# Fitting a helical minibinder to a DUF2513 protein

How do you grip a surface where acids, bases and greasy side chains sit side by side? Covering the nonpolar parts can pay off, but any charged group buried along the way needs a partner to replace its water. That is the problem posed by this site on a DUF2513 domain-containing protein from Lachnospiraceae.

Target sequence: MKLNPECIRDILFEIESETSFGISFEYEPTRGKVAERLQKYEPEEVFYHIKQCELNGYLYNVSWYMDPSCMVTDLMPKAHSFLSDIREDTNWSKTKEISKKVGSASLNALTEIATGVISSLIQKQLGLQ

Starting design, an 87-residue minibinder: DDEIIRELREDLEELIEHYLEFERRHPDFSPEERREYMEQLERKLENAYNKLVQKYIKEFGVFNPRLEEIYEDYLERARELFEELVQ

Predicted starting complex, target first:
Amino acid sequence: MKLNPECIRDILFEIESETSFGISFEYEPTRGKVAERLQKYEPEEVFYHIKQCELNGYLYNVSWYMDPSCMVTDLMPKAHSFLSDIREDTNWSKTKEISKKVGSASLNALTEIATGVISSLIQKQLGLQ
Amino acid sequence: DDEIIRELREDLEELIEHYLEFERRHPDFSPEERREYMEQLERKLENAYNKLVQKYIKEFGVFNPRLEEIYEDYLERARELFEELVQ
């Protein structure tokens, strides 16, 4: 399945919003318990992108269940940093635009581009350019 | 009855019914698969409980021990039901 950056962003924001001490994120499409932010995606797409986030070290303690569903205990620091970099819509738009131009579809590349966008903004704000 | 207490009972009841229905559709499960399935249900029951505890504290500023009593009753009920199925 082709990597969908919007699905990744929506998954990570939803996990951020739902997780806290003792509370995990749950994705339960067979129970009709799907957060509004994720309802626009087919379950296969959401499961694929949760797995991609897990494989790339963005998620802490992912459990895969047989009904099917999954539970995510928390975000890893890498994911918190990525969300911080893209929280502003203009930064996210620039990140996606650069990702398309360089032809990269990897999650790690997307993260590096987001960091670069923020670094450029900080330099402009400090008057170093 | 408090609305959050009612919500917890409904959530835990629905979870148990969902897992029992899924179990009935899979009579070919091994004893190990049934035990894993029970562990999945227990984690989901606990997560539902923790969500409602946090919701209650956020709204009323205190812990309500009634929520814990309800959770423990449903957890015990779930364990009893699955012990019957594993036999």

The binder's first two helices lie against target strands carrying Glu26, Tyr65 and Met71, loops carrying Ile23, Glu28, Lys33, Met66 and Asp67, and a helical stretch with Thr30 and Arg31. Every structure and outcome here is computed, with no measured affinity behind it. All substitutions are in the binder, and each mutant is built on and compared with the best design so far.

## D11W + H18D + F22I + N50A

Problem: Does D11W + H18D + F22I + N50A make the binder stick better?

Solution: No, predicted binding is far worse, and the mutant has no reliable pose. In helix 1, His18 had hydrogen-bonded to the target's Asp67, so an aspartate there may be repelled. Ala50 cannot make Asn50's hydrogen bond to the target's Gly22 backbone, while the other substitutions change bulk near the target's Arg31 and Met66. The blame cannot be divided.

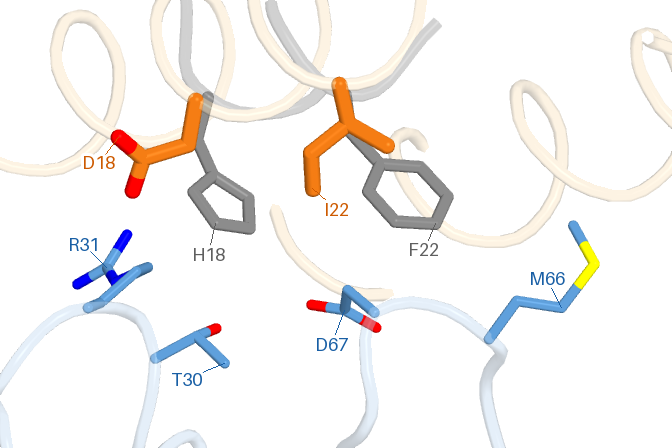
H18D and F22I beside target Thr30, Arg31, Met66 and Asp67, with old side chains gray, new ones orange and target residues blue. In every panel, a dashed line is a polar contact in that particular model; the text goes by what most predictions agree on, which may be fewer bonds.

## Y37F + K51Q

Problem: Imagine a version differing only by Y37F + K51Q. How would its affinity compare?

Solution: Predicted affinity is lower. Both positions are in helix 2. Phe37 rests against the target's Met66 as tyrosine did. Gln51 still touches the target's Ile23, but being neutral it gives up lysine's salt bridge to Glu26, which is the likelier cost.

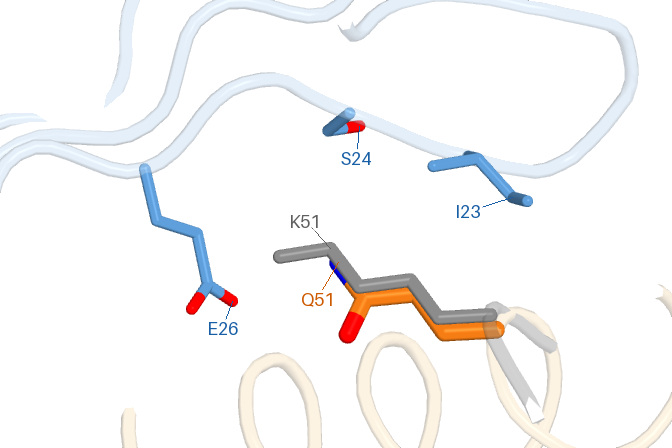
K51Q with target Ile23, Ser24 and Glu26.

## Q40M + K44Y

Problem: Does Q40M + K44Y make this binder stickier?

Solution: No, it is predicted to be far less sticky, with no dependable placement. Lys44, midway along helix 2, had paired with the target's Glu28 and Asp67 and hydrogen-bonded to Ser69. Tyrosine offers those acids no charge. Methionine also lacks the amide through which Gln40 bonded to the target's Met66 backbone, so either loss could matter.

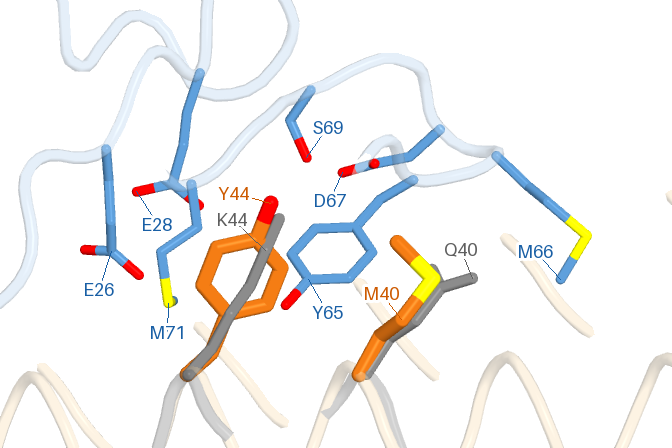
K44Y and Q40M, overlaid on the earlier design's pose, near target Glu28, Tyr65, Met66 and Asp67.

## E36Q + R43Y

Problem: Up, down or flat: how does E36Q + R43Y affect binding?

Solution: Flat, in the prediction. On helix 2, Tyr43 only grazes the target's Tyr65 and Met71, where arginine had lain against Tyr65 and hydrogen-bonded to it. Gln36 loses a faint touch on the target's Met66, while the binder's Lys44 picks up Met71. Arginine's hydrogen bond appears dispensable.

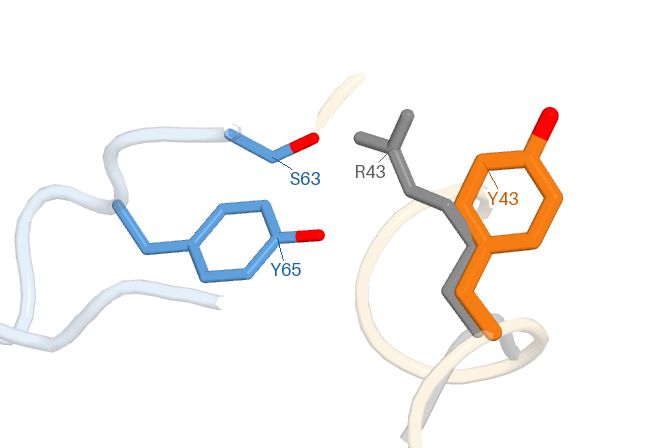
R43Y with target Ser63 and Tyr65.

## Q40E + Q54K

Problem: Does Q40E + Q54K leave binding unchanged?

Solution: No, predicted binding goes up, and this becomes the best design so far. Lys54, late in helix 2, stays against the target's Ile23 and adds a hydrogen bond to Ser20. Glu40 keeps the Tyr65 contact and the bond to the target's Met66 backbone, and now nestles against Met66 too. These additions seem to outweigh placing an acid near the target's Asp67, though neither substitution is tested alone.

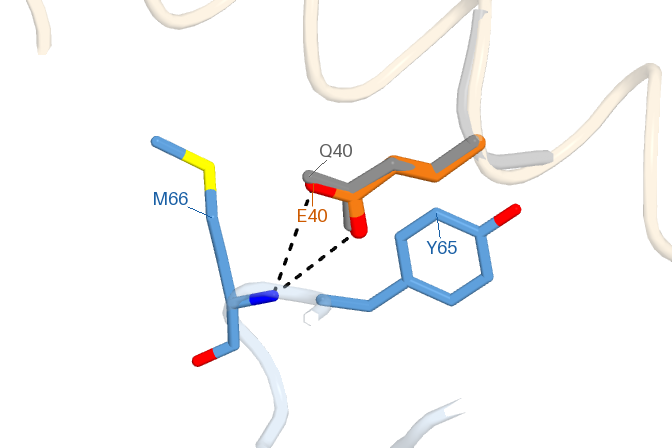
Q40E with target Tyr65 and Met66.

## F22L + F29Y

Problem: Is F22L + F29Y deleterious to binding?

Solution: No, it is predicted to be advantageous, and both substitutions are carried forward. Leu22 in helix 1 remains against the target's Asp67 but drops phenylalanine's contact with Met66. Tyr29, in the following loop, leans on that methionine just as Phe29 did. The contacts do not explain the gain.

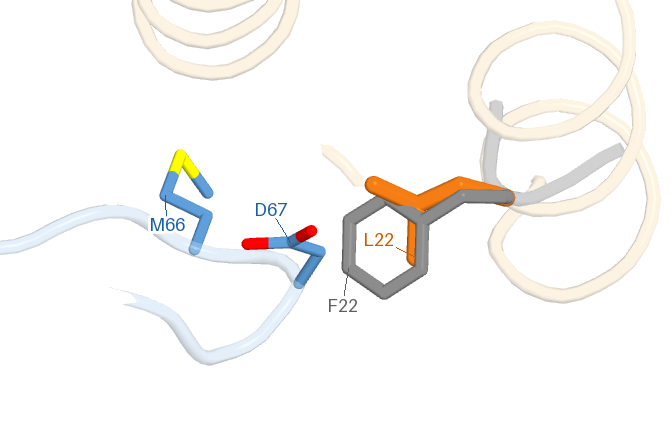
F22L with target Met66 and Asp67.

## E40F + R43M

Problem: Does E40F + R43M improve the binder's hold?

Solution: No, modelled binding is worse. Phe40 spreads over the target's Ser63, Tyr65, Cys70 and Met71, and Met43 settles on Met71, but the bond to the Met66 backbone disappears. The binder's Lys44 trades the target's Asp67 for Glu26 and leaves Tyr65, Glu33 leaves Met66, and Tyr19 gains a hydrogen bond to Glu28. Extra nonpolar contact apparently fails to repay the disturbed polar network.

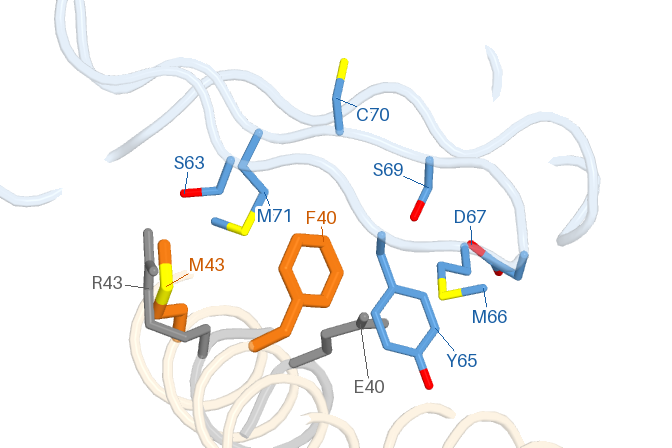
E40F and R43M with target Ser63, Tyr65, Met66, Cys70 and Met71.

## H18Q + E36Q

Problem: How would affinity compare with H18Q + E36Q?

Solution: It is predicted to be much lower. Gln18 hydrogen-bonds to the target's Thr30 and Asp67 and still touches Arg31, but lacks the histidine ring's snug fit against Thr30 and Asp67. The binder's Glu33 and Glu40 also slip off the target's Met66. Gln36 barely reaches the target and was tolerated in an earlier pair, so the lost ring is the stronger suspect.

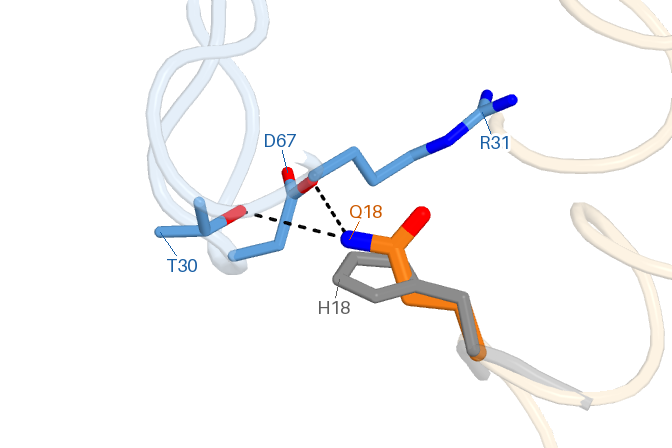
H18Q with target Thr30, Arg31 and Asp67.

## E14W + L15W + Y19H + E40A

Problem: Is the binder stickier with E14W + L15W + Y19H + E40A?

Solution: No, the prediction is far less sticky. In helix 1, Trp14 touches the target's Arg31 but forfeits glutamate's salt bridges to Arg31 and Lys33. Trp15 shifts from Arg31 to the target's Glu26 and Glu28, and His19 makes no lasting contact. Ala40 cannot bond to the target's Met66 backbone. The binder's Asp11 picks up Arg31, but Lys44 loses its bridge to Glu28, suggesting widespread disruption.

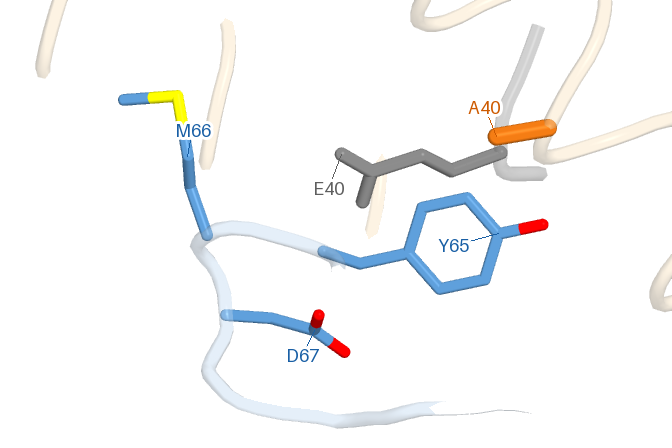
E40A with target Tyr65, Met66 and Asp67.

## E36Q + K44G

Problem: Does E36Q + K44G send binding up, down or nowhere?

Solution: Sharply down, by prediction, with no trustworthy pose. Glycine removes the whole side chain that linked position 44 to the target's Glu28, Tyr65, Asp67 and Ser69, and it tends to weaken helices. That probably matters more than changing the peripheral Glu36.

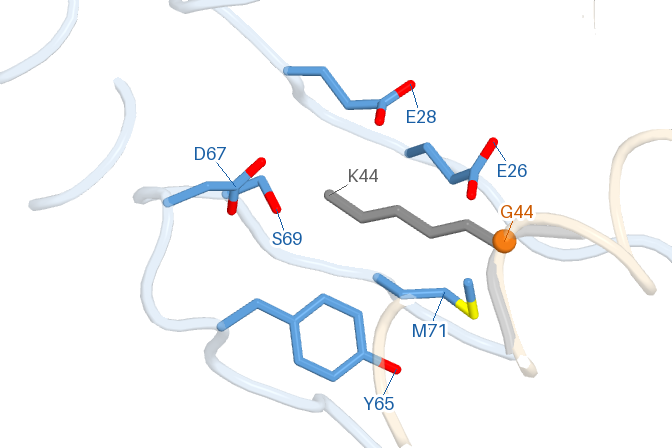
K44G, overlaid on the earlier design's pose, near target Glu28, Tyr65, Asp67 and Ser69.

## R43A + R66M

Problem: Does R43A + R66M leave binding unchanged?

Solution: Yes, the predicted result is about the same, so neither is adopted here. Arg43 by now only skims the target's Ser63, Tyr65 and Met71, and alanine still brushes the latter two. The binder's position 66, in helix 3, has no consistent target contact either way. There seems little to lose at these positions.

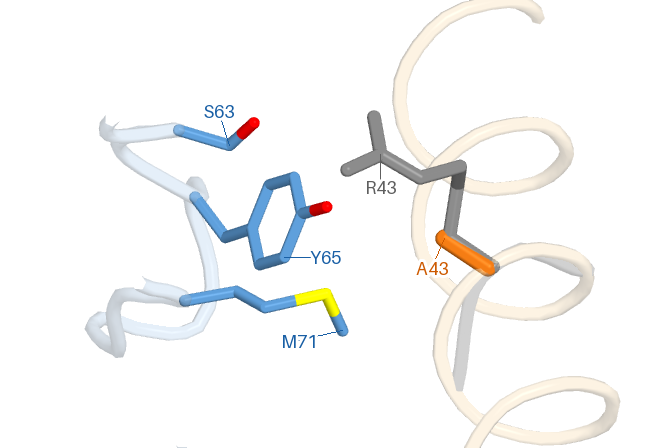
R43A with target Ser63, Tyr65 and Met71.

## D11E + E33D + Y37V + R43A

Problem: Does D11E + E33D + Y37V + R43A harm binding?

Solution: No, it is predicted to help, making this the best design so far. In helix 1, Asp11 hardly reached the target's Arg31 and Lys33, whereas the longer Glu11 forms salt bridges with both. Asp33 keeps its contact with the target's Met66, Val37 mostly withdraws from it, and Ala43 remains marginal. The new charge pairing is a plausible source of the gain, but it is not isolated.

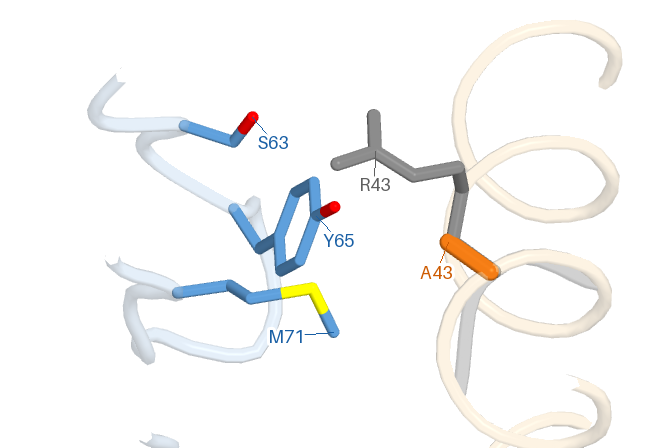
R43A with target Ser63, Tyr65 and Met71.

## H18Q + K51R

Problem: Does H18Q + K51R make the binder stick better?

Solution: No, computed binding is far worse, and the pose is uncertain. Glutamine again replaces the ring that fitted against the target's Thr30, Arg31 and Asp67. Arginine preserves Lys51's charge, but its broader tip may not suit the space by the target's Ile23 and Glu26. The earlier H18Q result means arginine need not be responsible.

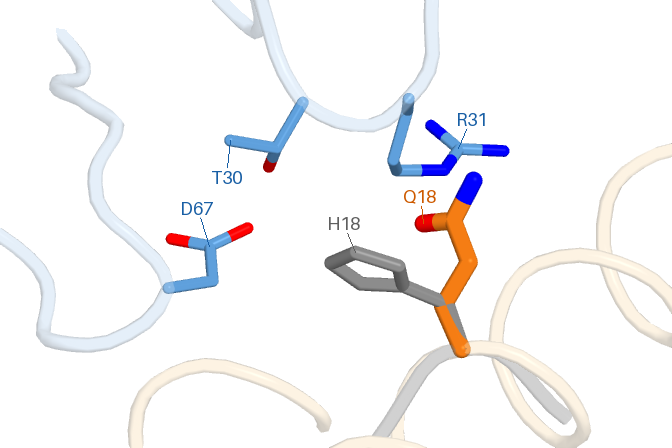
H18Q, overlaid on the earlier design's pose, near target Thr30, Arg31 and Asp67.

## Y19P + D33L + E36F + K51F

Problem: What would Y19P + D33L + E36F + K51F do to affinity?

Solution: Expected affinity is much lower, and no convincing complex emerges. Proline at 19 probably distorts helix 1, and Phe51 cannot pair with the target's Glu26. Asp33 and Glu36 both lay against the target's Met66, so any benefit from making them greasy is hidden by the overall loss.

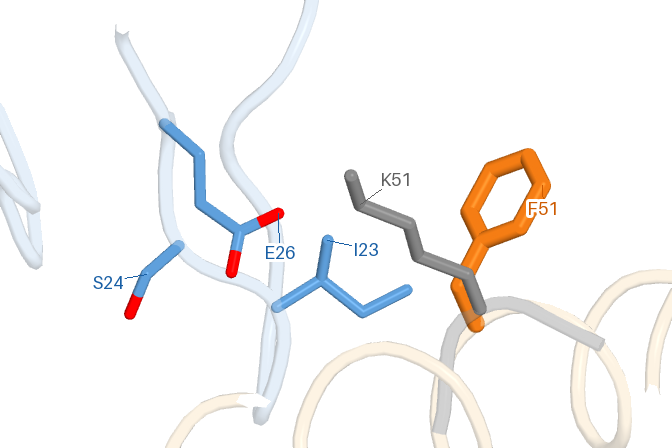
K51F, overlaid on the earlier design's pose, near target Ile23, Ser24 and Glu26.

## E14D + S30T

Problem: Does E14D + S30T make this binder stickier?

Solution: No, it is modelled as about equally sticky. The shorter Asp14 keeps the salt bridge to the target's Arg31 but loses Lys33, perhaps affordably because the binder's Glu11 also serves that patch. Loop position 30 stays clear of the target as either serine or threonine.

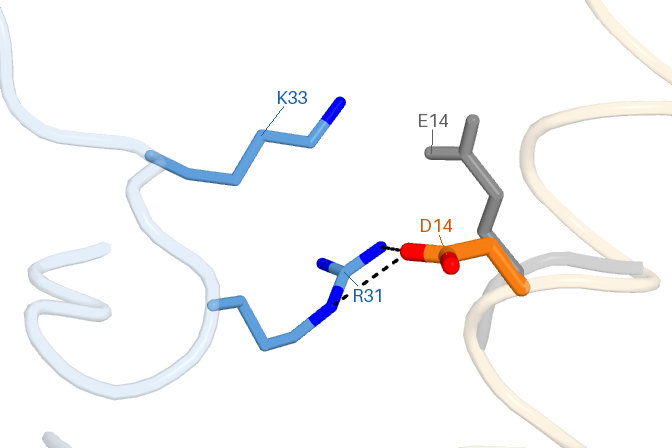
E14D with target Arg31 and Lys33.

## L15H + Y19F + N50Q + K51R

Problem: Up, down or flat for L15H + Y19F + N50Q + K51R?

Solution: Far down, in the prediction. His15 adds a hydrogen bond to the target's Arg31, but the binder's Glu11 loses its bridges to Arg31 and Lys33, and Phe19 has no stable contact. On helix 2, Gln50 drops the bond to the target's Gly22 backbone and Arg51 the bridge to Glu26. Despite small gains at the binder's His18 and Val37, both ends of the interface seem to loosen.

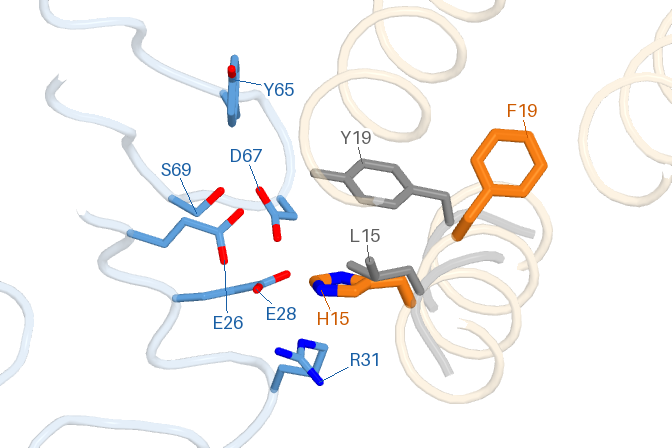
L15H and Y19F with target Glu28, Arg31, Tyr65 and Asp67.

## L22W + E40M + K44W + K54L

Problem: Is binding unchanged by L22W + E40M + K44W + K54L?

Solution: No, predicted binding falls steeply, leaving no credible pose. The nonpolar replacements cannot reproduce Lys44's salt bridges, Glu40's bond to the target's Met66 backbone or Lys54's bond to Ser20. Trp22 also adds bulk beside the target's Asp67. Stranded polar groups and crowding could both contribute.

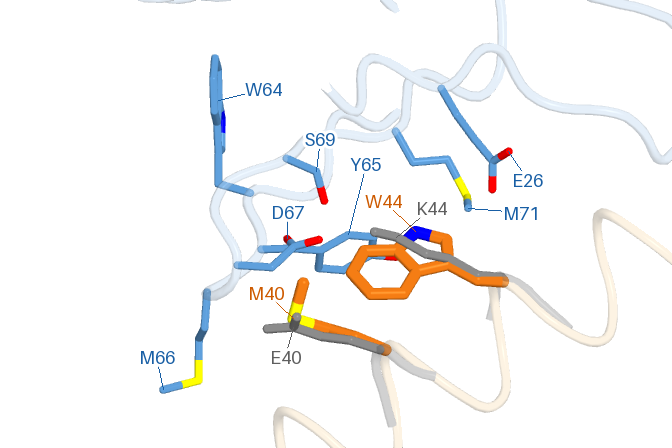
K44W and E40M, overlaid on the earlier design's pose, near target Tyr65, Met66, Asp67 and Ser69.

## What this target wants

The best design overall carries D11E + F22L + F29Y + E33D + Y37V + Q40E + R43A + Q54K. Its modelled interface is confident, and it is predicted to bind far better than the start.

Final sequence: DDEIIRELREELEELIEHYLELERRHPDYSPEDRREVMEELEAKLENAYNKLVKKYIKEFGVFNPRLEEIYEDYLERARELFEELVQ

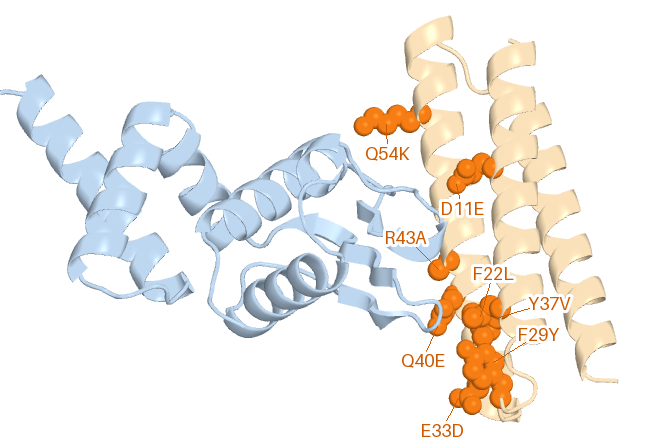
The final complex, with the target pale blue, the binder pale orange and side chains that differ from the start as orange spheres.

On helix 1, the predictions favor acids at 11 and 14 facing the target's Arg31 and Lys33, with glutamate's reach at 11 and either length at 14. They favor leucine at 15 against Arg31 and histidine at 18 against Thr30, Arg31 and Asp67.

On helix 2, they favor lysine at 44 for the target's Glu28 and Asp67, lysine at 51 for Glu26, and lysine at 54 for Ser20 and Ile23. Glu40, Asn50 and the untested Asn47 supply hydrogen bonds to the target's backbone. The target's Met66 is cradled by the binder's Tyr29, Asp33, Glu36 and Glu40, with no apparent need for rings at 22 or 37. Position 43 is permissive.

Since every mutant combines substitutions, these preferences are inferences. The predictions argue against trading paired charges or backbone hydrogen bonds for hydrophobic bulk, against proline or glycine within the contact helices, and against assuming that a similar side chain can stand in for His18 or Lys51.